The target was a DNA/RNA-binding protein Alba-like domain-containing protein from the BOP clade.

Target sequence: MDRYQRVEKPRNETPIRENEIRITALGRMRNYIGYGMSLLEENGHDEITIKAMGRAINKTVMVAELIKRRVAGLHQNTSIESVGITDTWEPLEEGLVPLETTRHVSMITLTLSKEPLDTSSPGYQPPIPAEEVKPAFDYEHEGVALS

Starting binder: EDFDYDKYVLVAVLTYTYKPLDDDDKYEFEVKLYFKHKDKDDYKVVTVVYVIDDDDDDDVEVTVTVSDFSLR

Computed backbone of the complex, before any changes:
Amino acid sequence: MDRYQRVEKPRNETPIRENEIRITALGRMRNYIGYGMSLLEENGHDEITIKAMGRAINKTVMVAELIKRRVAGLHQNTSIESVGITDTWEPLEEGLVPLETTRHVSMITLTLSKEPLDTSSPGYQPPIPAEEVKPAFDYEHEGVALS
Amino acid sequence: EDFDYDKYVLVAVLTYTYKPLDDDDKYEFEVKLYFKHKDKDDYKVVTVVYVIDDDDDDDVEVTVTVSDFSLR
């Protein structure tokens, strides 16, 4: 495969919604947690979705758990699906033709909502007890607003 | 490791929360990811344990273990 180069073109996908967080294996949990809390508490969203694939899945579960410990009353639904990822390879030599390879990767979608979710869903989790929710977690960010 | 996410499909996620290890506001979370092999009746559990300091979310210890799981 040294005669091919993978094309760095994203698939045609739906735009990322304002209340959606996509987690990567390299991203820092603190940033995802802070962003999710801001969406729910500062930006007036009643619901956020957190998505990840492959080895980022466990991090996503952890981010959701930490957000639930900071924001009271969040219902959760966990949805799991298999998604196809098509890689396009362009040749580095004359006479070769482009190739496409497809692999399937598990994707998790975690919905955190202030409103009740479908409690009959297998992925439904009720809010954690209010006494387990912490009102503050290293949130001093006044300098971000006016620096 | 070395868990081959391309050969397995995620089928369930369970989470457990443990009491703080001491009074330093540390928490232990356990995530169990249940996977089924795409082609066989073969199951794996990926267990991920996080130790998190509530005051410093950059100080996270992560341990990953992969084990076999069978239905009987």
């Amino acid at each position: 495969m040294d005669r091919y180069q993978r094309v760095e073109k994203p698939r045609n996908e739906t735009p990322i919604r304002e209340n959606e967080i996509r987690i990567t294996a390299l991203g820092r949990m603190r940033n995802y947690i802070g962003y999710g809390m801001s969406l729910l508490e500062e930006n007036g969203h009643d619901e956020i979705t957190i998505k990840a694939m492959g080895r980022a899945i466990n991090k996503t579960v952890m981010v959701a758990e930490l957000i639930k410990r900071r924001v009271a009353g969040l219902h959760q639904n966990t949805s799991i699906e298999s998604v196809g990822i098509t890689d396009t390879w362009e040749p580095l030599e004359e006479g070769l033709v482009p190739l496409e390879t497809t692999r399937h990767v598990s994707m998790i979608t975690l919905t955190l909502s202030k409103e009740p979710l479908d409690t009959s869903s297998p992925g439904y989790q009720p809010p954690i007890p209010a006494e387990e929710v912490k009102p503050a977690f290293d949130y001093e960010h006044e300098g971000v607003a006016l620096s | 490791e070395d868990f081959d996410y391309d050969k397995y499909v995620l089928v369930a996620v369970l989470t457990y929360t443990y009491k703080p290890l001491d009074d330093d506001d540390k928490y232990e979370f356990e995530v169990k990811l249940y996977f089924k092999h795409k082609d066989k009746d073969d199951y794996k559990v990926v267990t991920v344990v996080y130790v998190i300091d509530d005051d410093d979310d950059d100080d996270v210890e992560v341990t990953v273990t992969v084990s076999d799981f069978s239905l009987r």

Every structure and effect on binding described here came from a prediction model, and none was measured.

Following Y8E+Y27I+F29Y+K38Q, the first mutant was predicted to bind far less tightly than the starting binder. Binder F29 had rested on target M62, E65, L66 and R69, while binder Y27 and K38 had hydrogen-bonded to target K134 and the H104 backbone. The mutant could not be placed reliably, leaving the cause open.

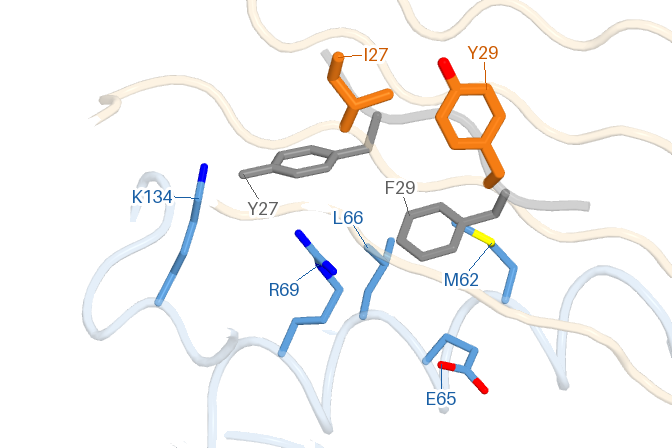
F29Y and Y27I overlaid on the earlier pose near target M62, E65, L66, R69 and K134, with old side chains gray, new ones orange and target residues blue. The close-ups each come from a single predicted structure, whose polar contacts are dashed; the text goes by what most predictions agree on, which may be fewer bonds.

My read on D6Y+V13Y+Y50S was a probable gain in affinity, and it became the running best. On the binder's first strand, V13 had met only target V61; tyrosine also reached T78 and I108 and hydrogen-bonded to Q76 and Q125, plausibly suiting a partly polar patch. Binder Y6 engaged target R103 and V105, while S50 gave up hydrogen bonds to target N58 and K59. The pose moved, and credit could not be divided.

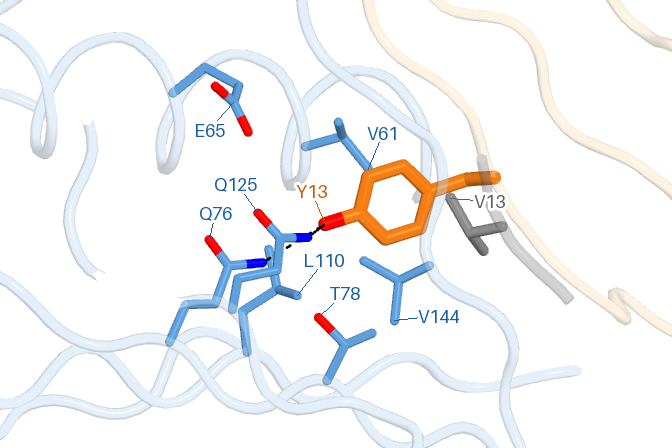
V13Y with target V61, T78, Q76 and Q125.

Predicted affinity after V9L+T17V+L33Y+D57F stood above that of the running best, so these replacements were kept too. In a binder loop, F57 traded aspartate's salt bridge with target R70 for contact with R30, I33, L66 and R70. A ring can cover both hydrophobic side chains and arginine stems, which may have helped. As the pose shifted, binder Y33 hydrogen-bonded to target N58, binder L9 met target H104 and V105, and binder V17 met target R69.

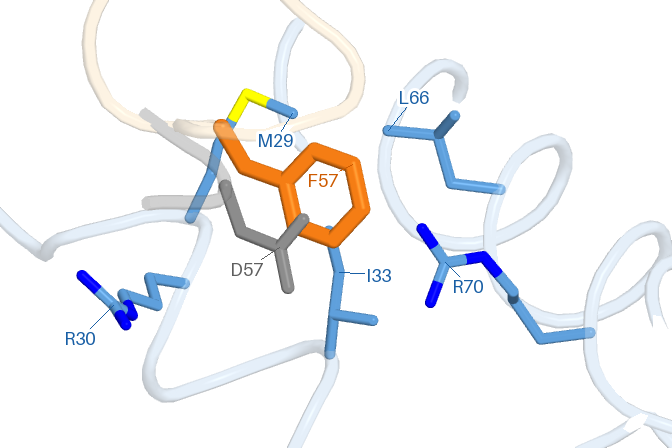
D57F with target R30, I33, L66 and R70.

With L10N+Y13R+F57A, the binder was expected to hold the target much more weakly. Binder N10 lost target I57 and the backbone hydrogen bond to S106, binder R13 found no lasting partner, and binder A57 only grazed target M29. Stripping so much nonpolar surface probably explained the loss and the altered pose.

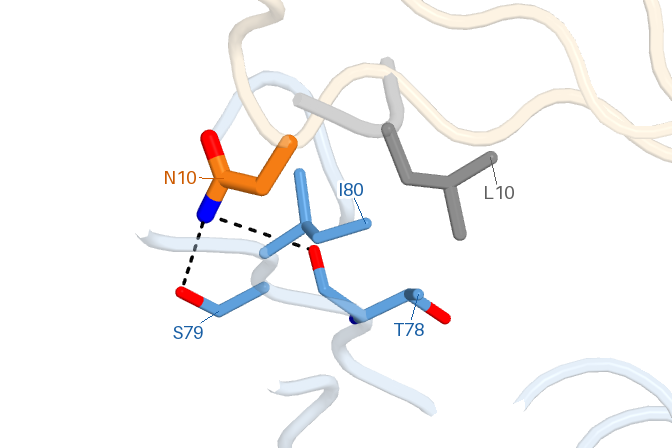
L10N near target T78, S79 and I80, with the old binder overlaid on the new pose.

I read T15R+I52M+D54H as a probable large loss in affinity. Binder T15 had touched target E65, and binder I52 had covered target M62 and L66. Binder D54 had formed salt bridges with target R70 and K134, which histidine could hardly replace. No dependable pose emerged to test that explanation.

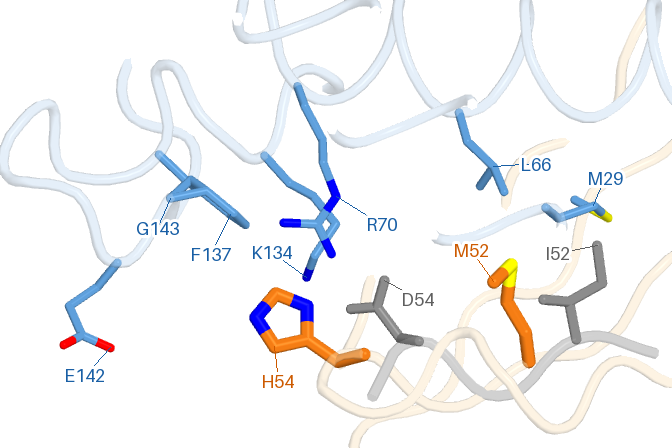
D54H and I52M near target L66, R70 and K134.

After Y6K+D54A+F57M+V60Q, computed affinity fell below that of the running best. Binder K6 lost target R103 and V105, perhaps because like charges repel. Binder A54 forfeited its salt bridges, and binder M57 retained target R30, I33 and L66 but not R70. Binder Q60 only brushed target M62.

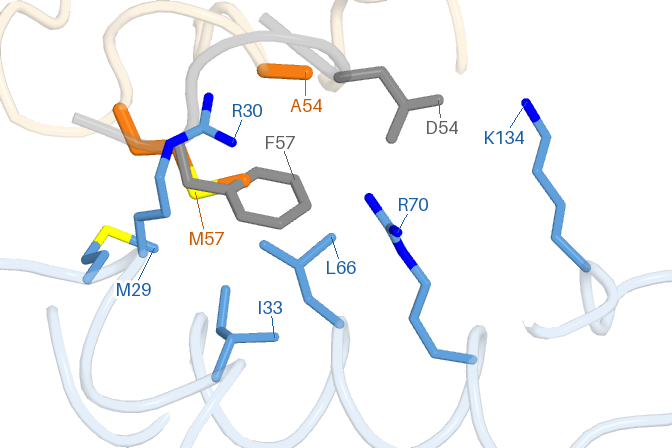
F57M and D54A with target R30, I33, L66, R70 and K134.

Following Y5M+V17A+V31F+D58E, predicted binding was far weaker. Binder M5 largely withdrew from target G54 and R55, as did binder A17 from target R69. Binder E58 kept its charge but lost the salt bridge to target R28, suggesting that length mattered. Binder F31 gained target M62, but binder F29 lost it.

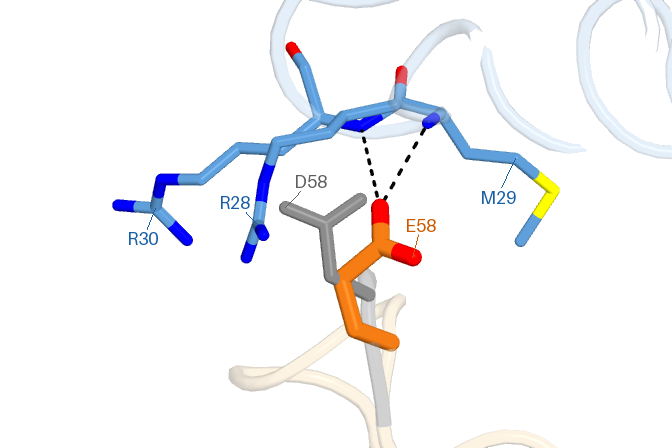
D58E with target R28, M29 and R30.

My reading of Y8V+L10I+F57T+D58N was a likely steep drop in affinity. The replacements removed the binder's ring beside target L66 and its charge beside target R28. They also put a beta-branched residue where binder L10 had fitted against target I57 and I80. Without a trustworthy pose, these remained only suspects.

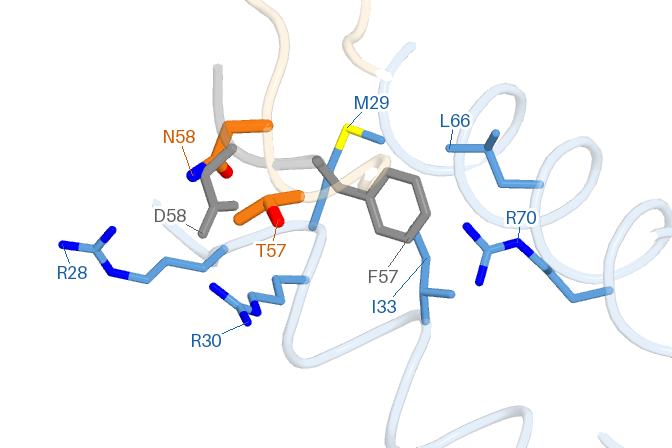
F57T and D58N overlaid on the earlier pose near target R28, R30, I33, L66 and R70.

Modelled affinity after L10R+F29Y+F57Y+D58R lay far below that of the running best. Again the placement was uncertain. Arginine seemed ill suited both to the hydrophobic site of binder L10 and to replacing binder D58 opposite target R28. The added hydroxyls could not be judged separately.

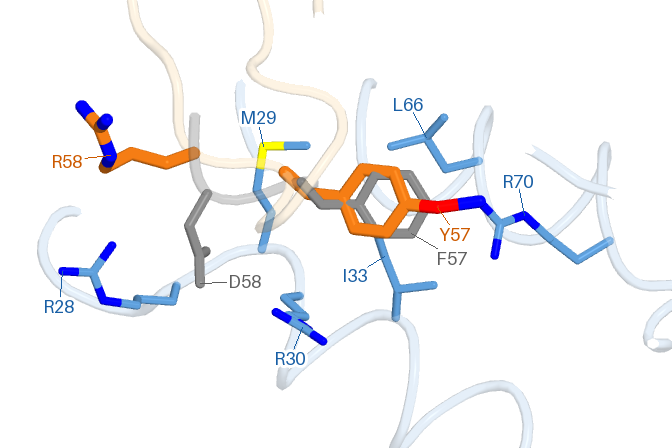
F57Y and D58R near target R28, R30, I33, L66 and R70.

With D25N+V48I+I52V+F57L, the binder was predicted to bind much less tightly. Binder V52 lost its hold on target M62 and L66, and binder L57 retained only target R30, so smaller side chains apparently left this hydrophobic patch exposed. The pose shifted, although binder I48 still met target N58. Binder position 25 remained without a regular partner.

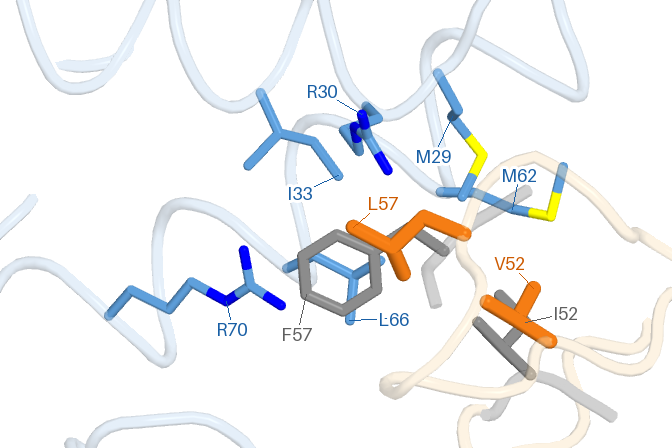
F57L and I52V with target R30, I33, M62, L66 and R70.

I took L9M+V48L+F57L as a probable loss in affinity. Binder L57 again reached only target R30, suggesting that hydrophobicity alone could not substitute for the ring. Binder M9 kept target V105 but lost H104. Binder L48 stayed against target N58, though binder Y33 lost its hydrogen bond there.

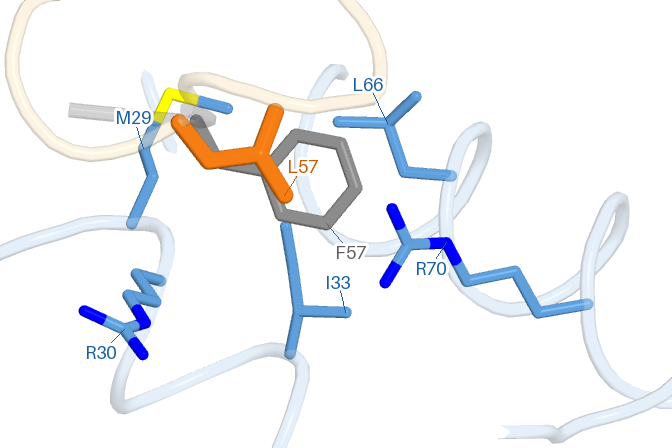
F57L with target R30, I33, L66 and R70.

Predicted affinity after A12S+Y18Q+D59V+F69Y rose above that of the running best, and this mutant took its place. Binder S12 and V59 only skimmed target I80 and M29, while binder Q18 and Y69 made no sustained contact. Small gains and losses occurred elsewhere, and the contacts did not explain the improvement.

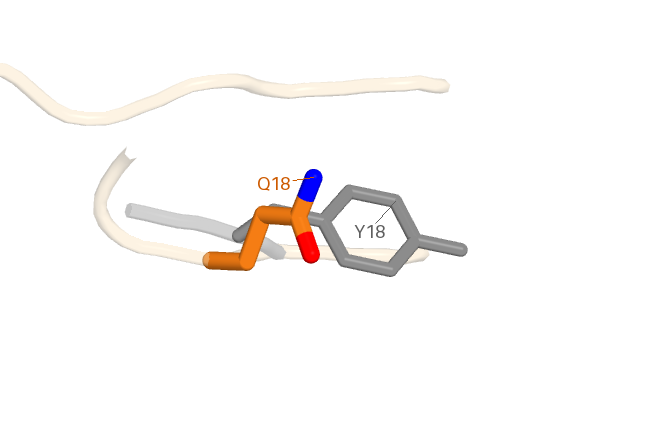
Y18Q, with no target residue near enough to be drawn.

Following T15V+D24P+V48I+V62E, the binder was expected to bind more tightly, making it the new running best. Exchanging threonine's hydroxyl for a methyl let binder V15 settle against target V61 and E65, a plausible contribution. Binder I48 kept target N58, binder E62 only grazed it, and binder P24 had no consistent contact.

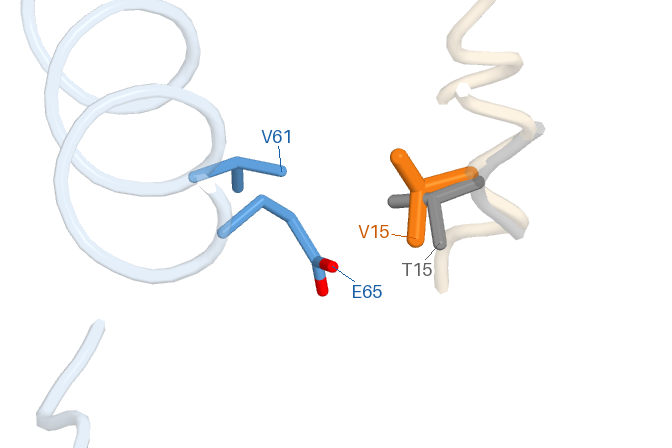
T15V with target V61 and E65.

My read on F29Y+S50G+D56K+D58E was that affinity probably fell. Binder Y29 kept target M62 but lost E65 and L66, perhaps because its hydroxyl fitted poorly. Binder G50 lost target M62, and binder K56 left target R30. Glutamate at binder position 58 once more failed to preserve the salt bridge with target R28.

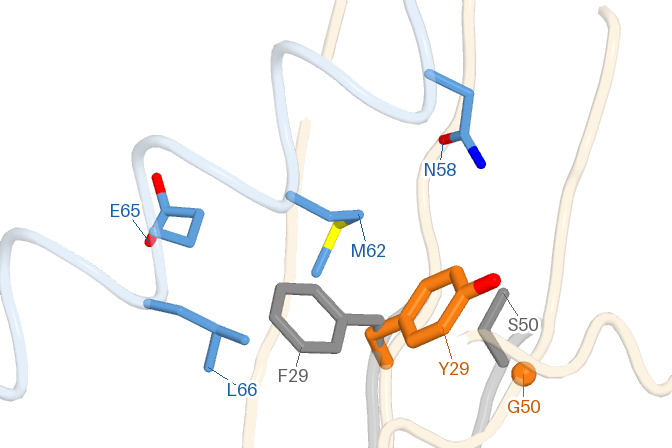
F29Y and S50G with target N58, M62, E65 and L66.

After S12N+I48L+F57V+S70T, computed affinity stood below that of the running best. The clearest change was at binder V57, which touched target M29, R30 and I33 but seemed too short to reach L66 and R70. The other replacements left their contacts essentially unchanged.

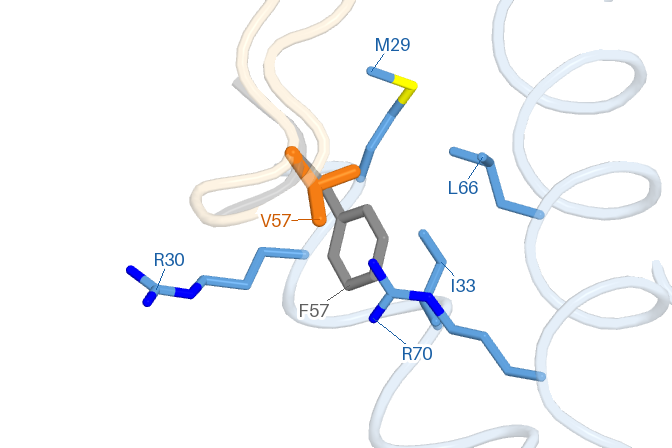
F57V with target M29, R30, I33, L66 and R70.

With Y8N+L10H+V11M+V17E, predicted binding weakened greatly. Binder H10 lost target I57, I80 and the S106 backbone bond, and binder E17 lost target E65 and R69. Binder M11 picked up target I80 in a shifted pose. Polar replacements along this strand had probably disturbed its fit.

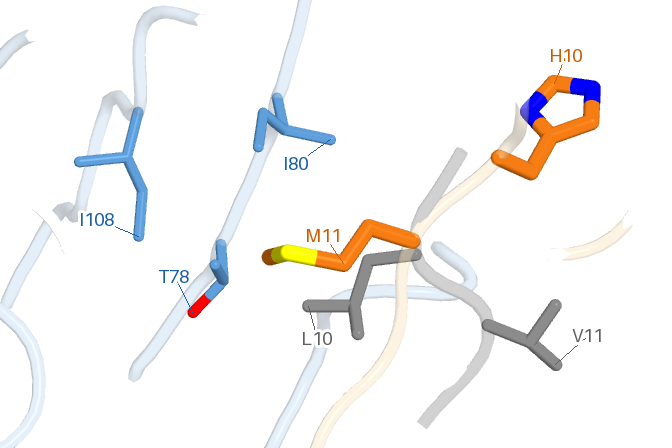
L10H and V11M near target T78, I80 and I108, with the old binder overlaid on the new pose.

I judged Y5R+L9M+L10G+I48L a likely large loss in affinity. Binder G10 lost all of leucine's contacts, including the backbone bond, suggesting that the side chain had helped hold the strand in place. Binder R5 left target G54 and R55, and binder M9 left target V105. The pose moved, though binder L48 still touched target N58.

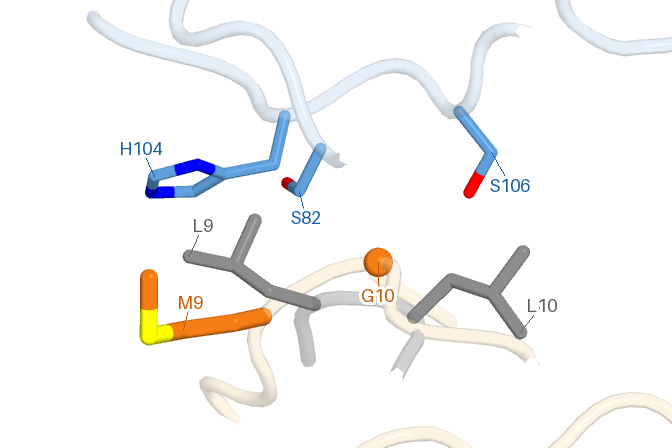
L10G and L9M near target S82, H104 and S106, with the old binder overlaid on the new pose.

Modelled affinity after Y6D+V15T+F29Y+F57D sank far below that of the running best. Binder D57 regained a salt bridge with target R70 but lost L66. Binder D6 loosened from target R103 and V105, binder T15 lost target V61, and binder Y29 lost target E65. Complementary charge apparently could not repay the lost nonpolar contact.

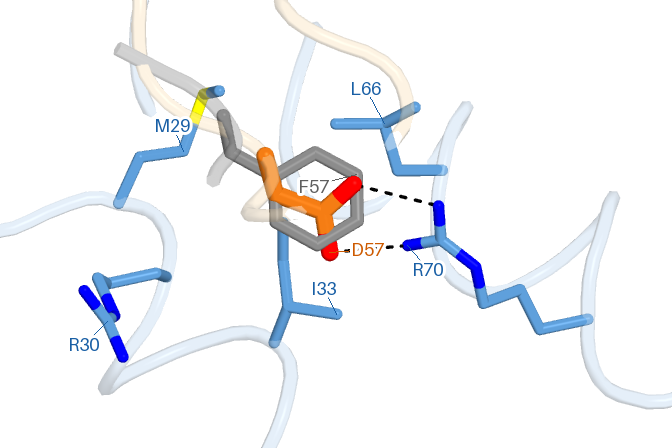
F57D with target R30, I33, L66 and R70.

The best design overall was therefore the mutant made by T15V+D24P+V48I+V62E, which also carried D6Y+V13Y+Y50S, V9L+T17V+L33Y+D57F and A12S+Y18Q+D59V+F69Y. It had a confidently modelled interface and was predicted to bind far better than the start.

Final binder: EDFDYYKYLLVSYLVYVQKPLDDPDKYEFEVKYYFKHKDKDDYKVVTIVSVIDDDDFDVVEETVTVSDYSLR

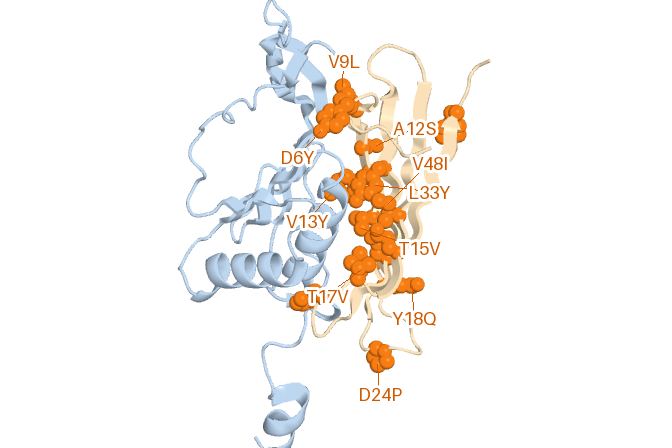
The whole final complex, with the target pale blue, the binder pale orange and side chains differing from the start as orange spheres.

Because replacements always came in groups, the preferences at single positions were inferences. The predictions favored broad nonpolar coverage of the target's helices, with binder F57 against target R30, I33, L66 and R70, binder F29 and I52 around target M62, and binder valines 15 and 17 along target V61, E65 and R69. Toward the target's strands, they favored binder L10, lying on target I57 and I80 and backbone-bonded to S106, with binder Y6 and L9 on target V105.

Tyrosine suited the mixed surfaces: binder Y5 at target G54 and R55, binder Y13 at target V61, T78 and I108, and binder Y33 at target N58. Short acidic side chains, binder D54 and D58, suited target R70 and R28. The changes to avoid were replacing binder L10, F57 or either of those aspartates, and adding a hydroxyl to binder F29, since every mutant that did so was predicted to bind less tightly.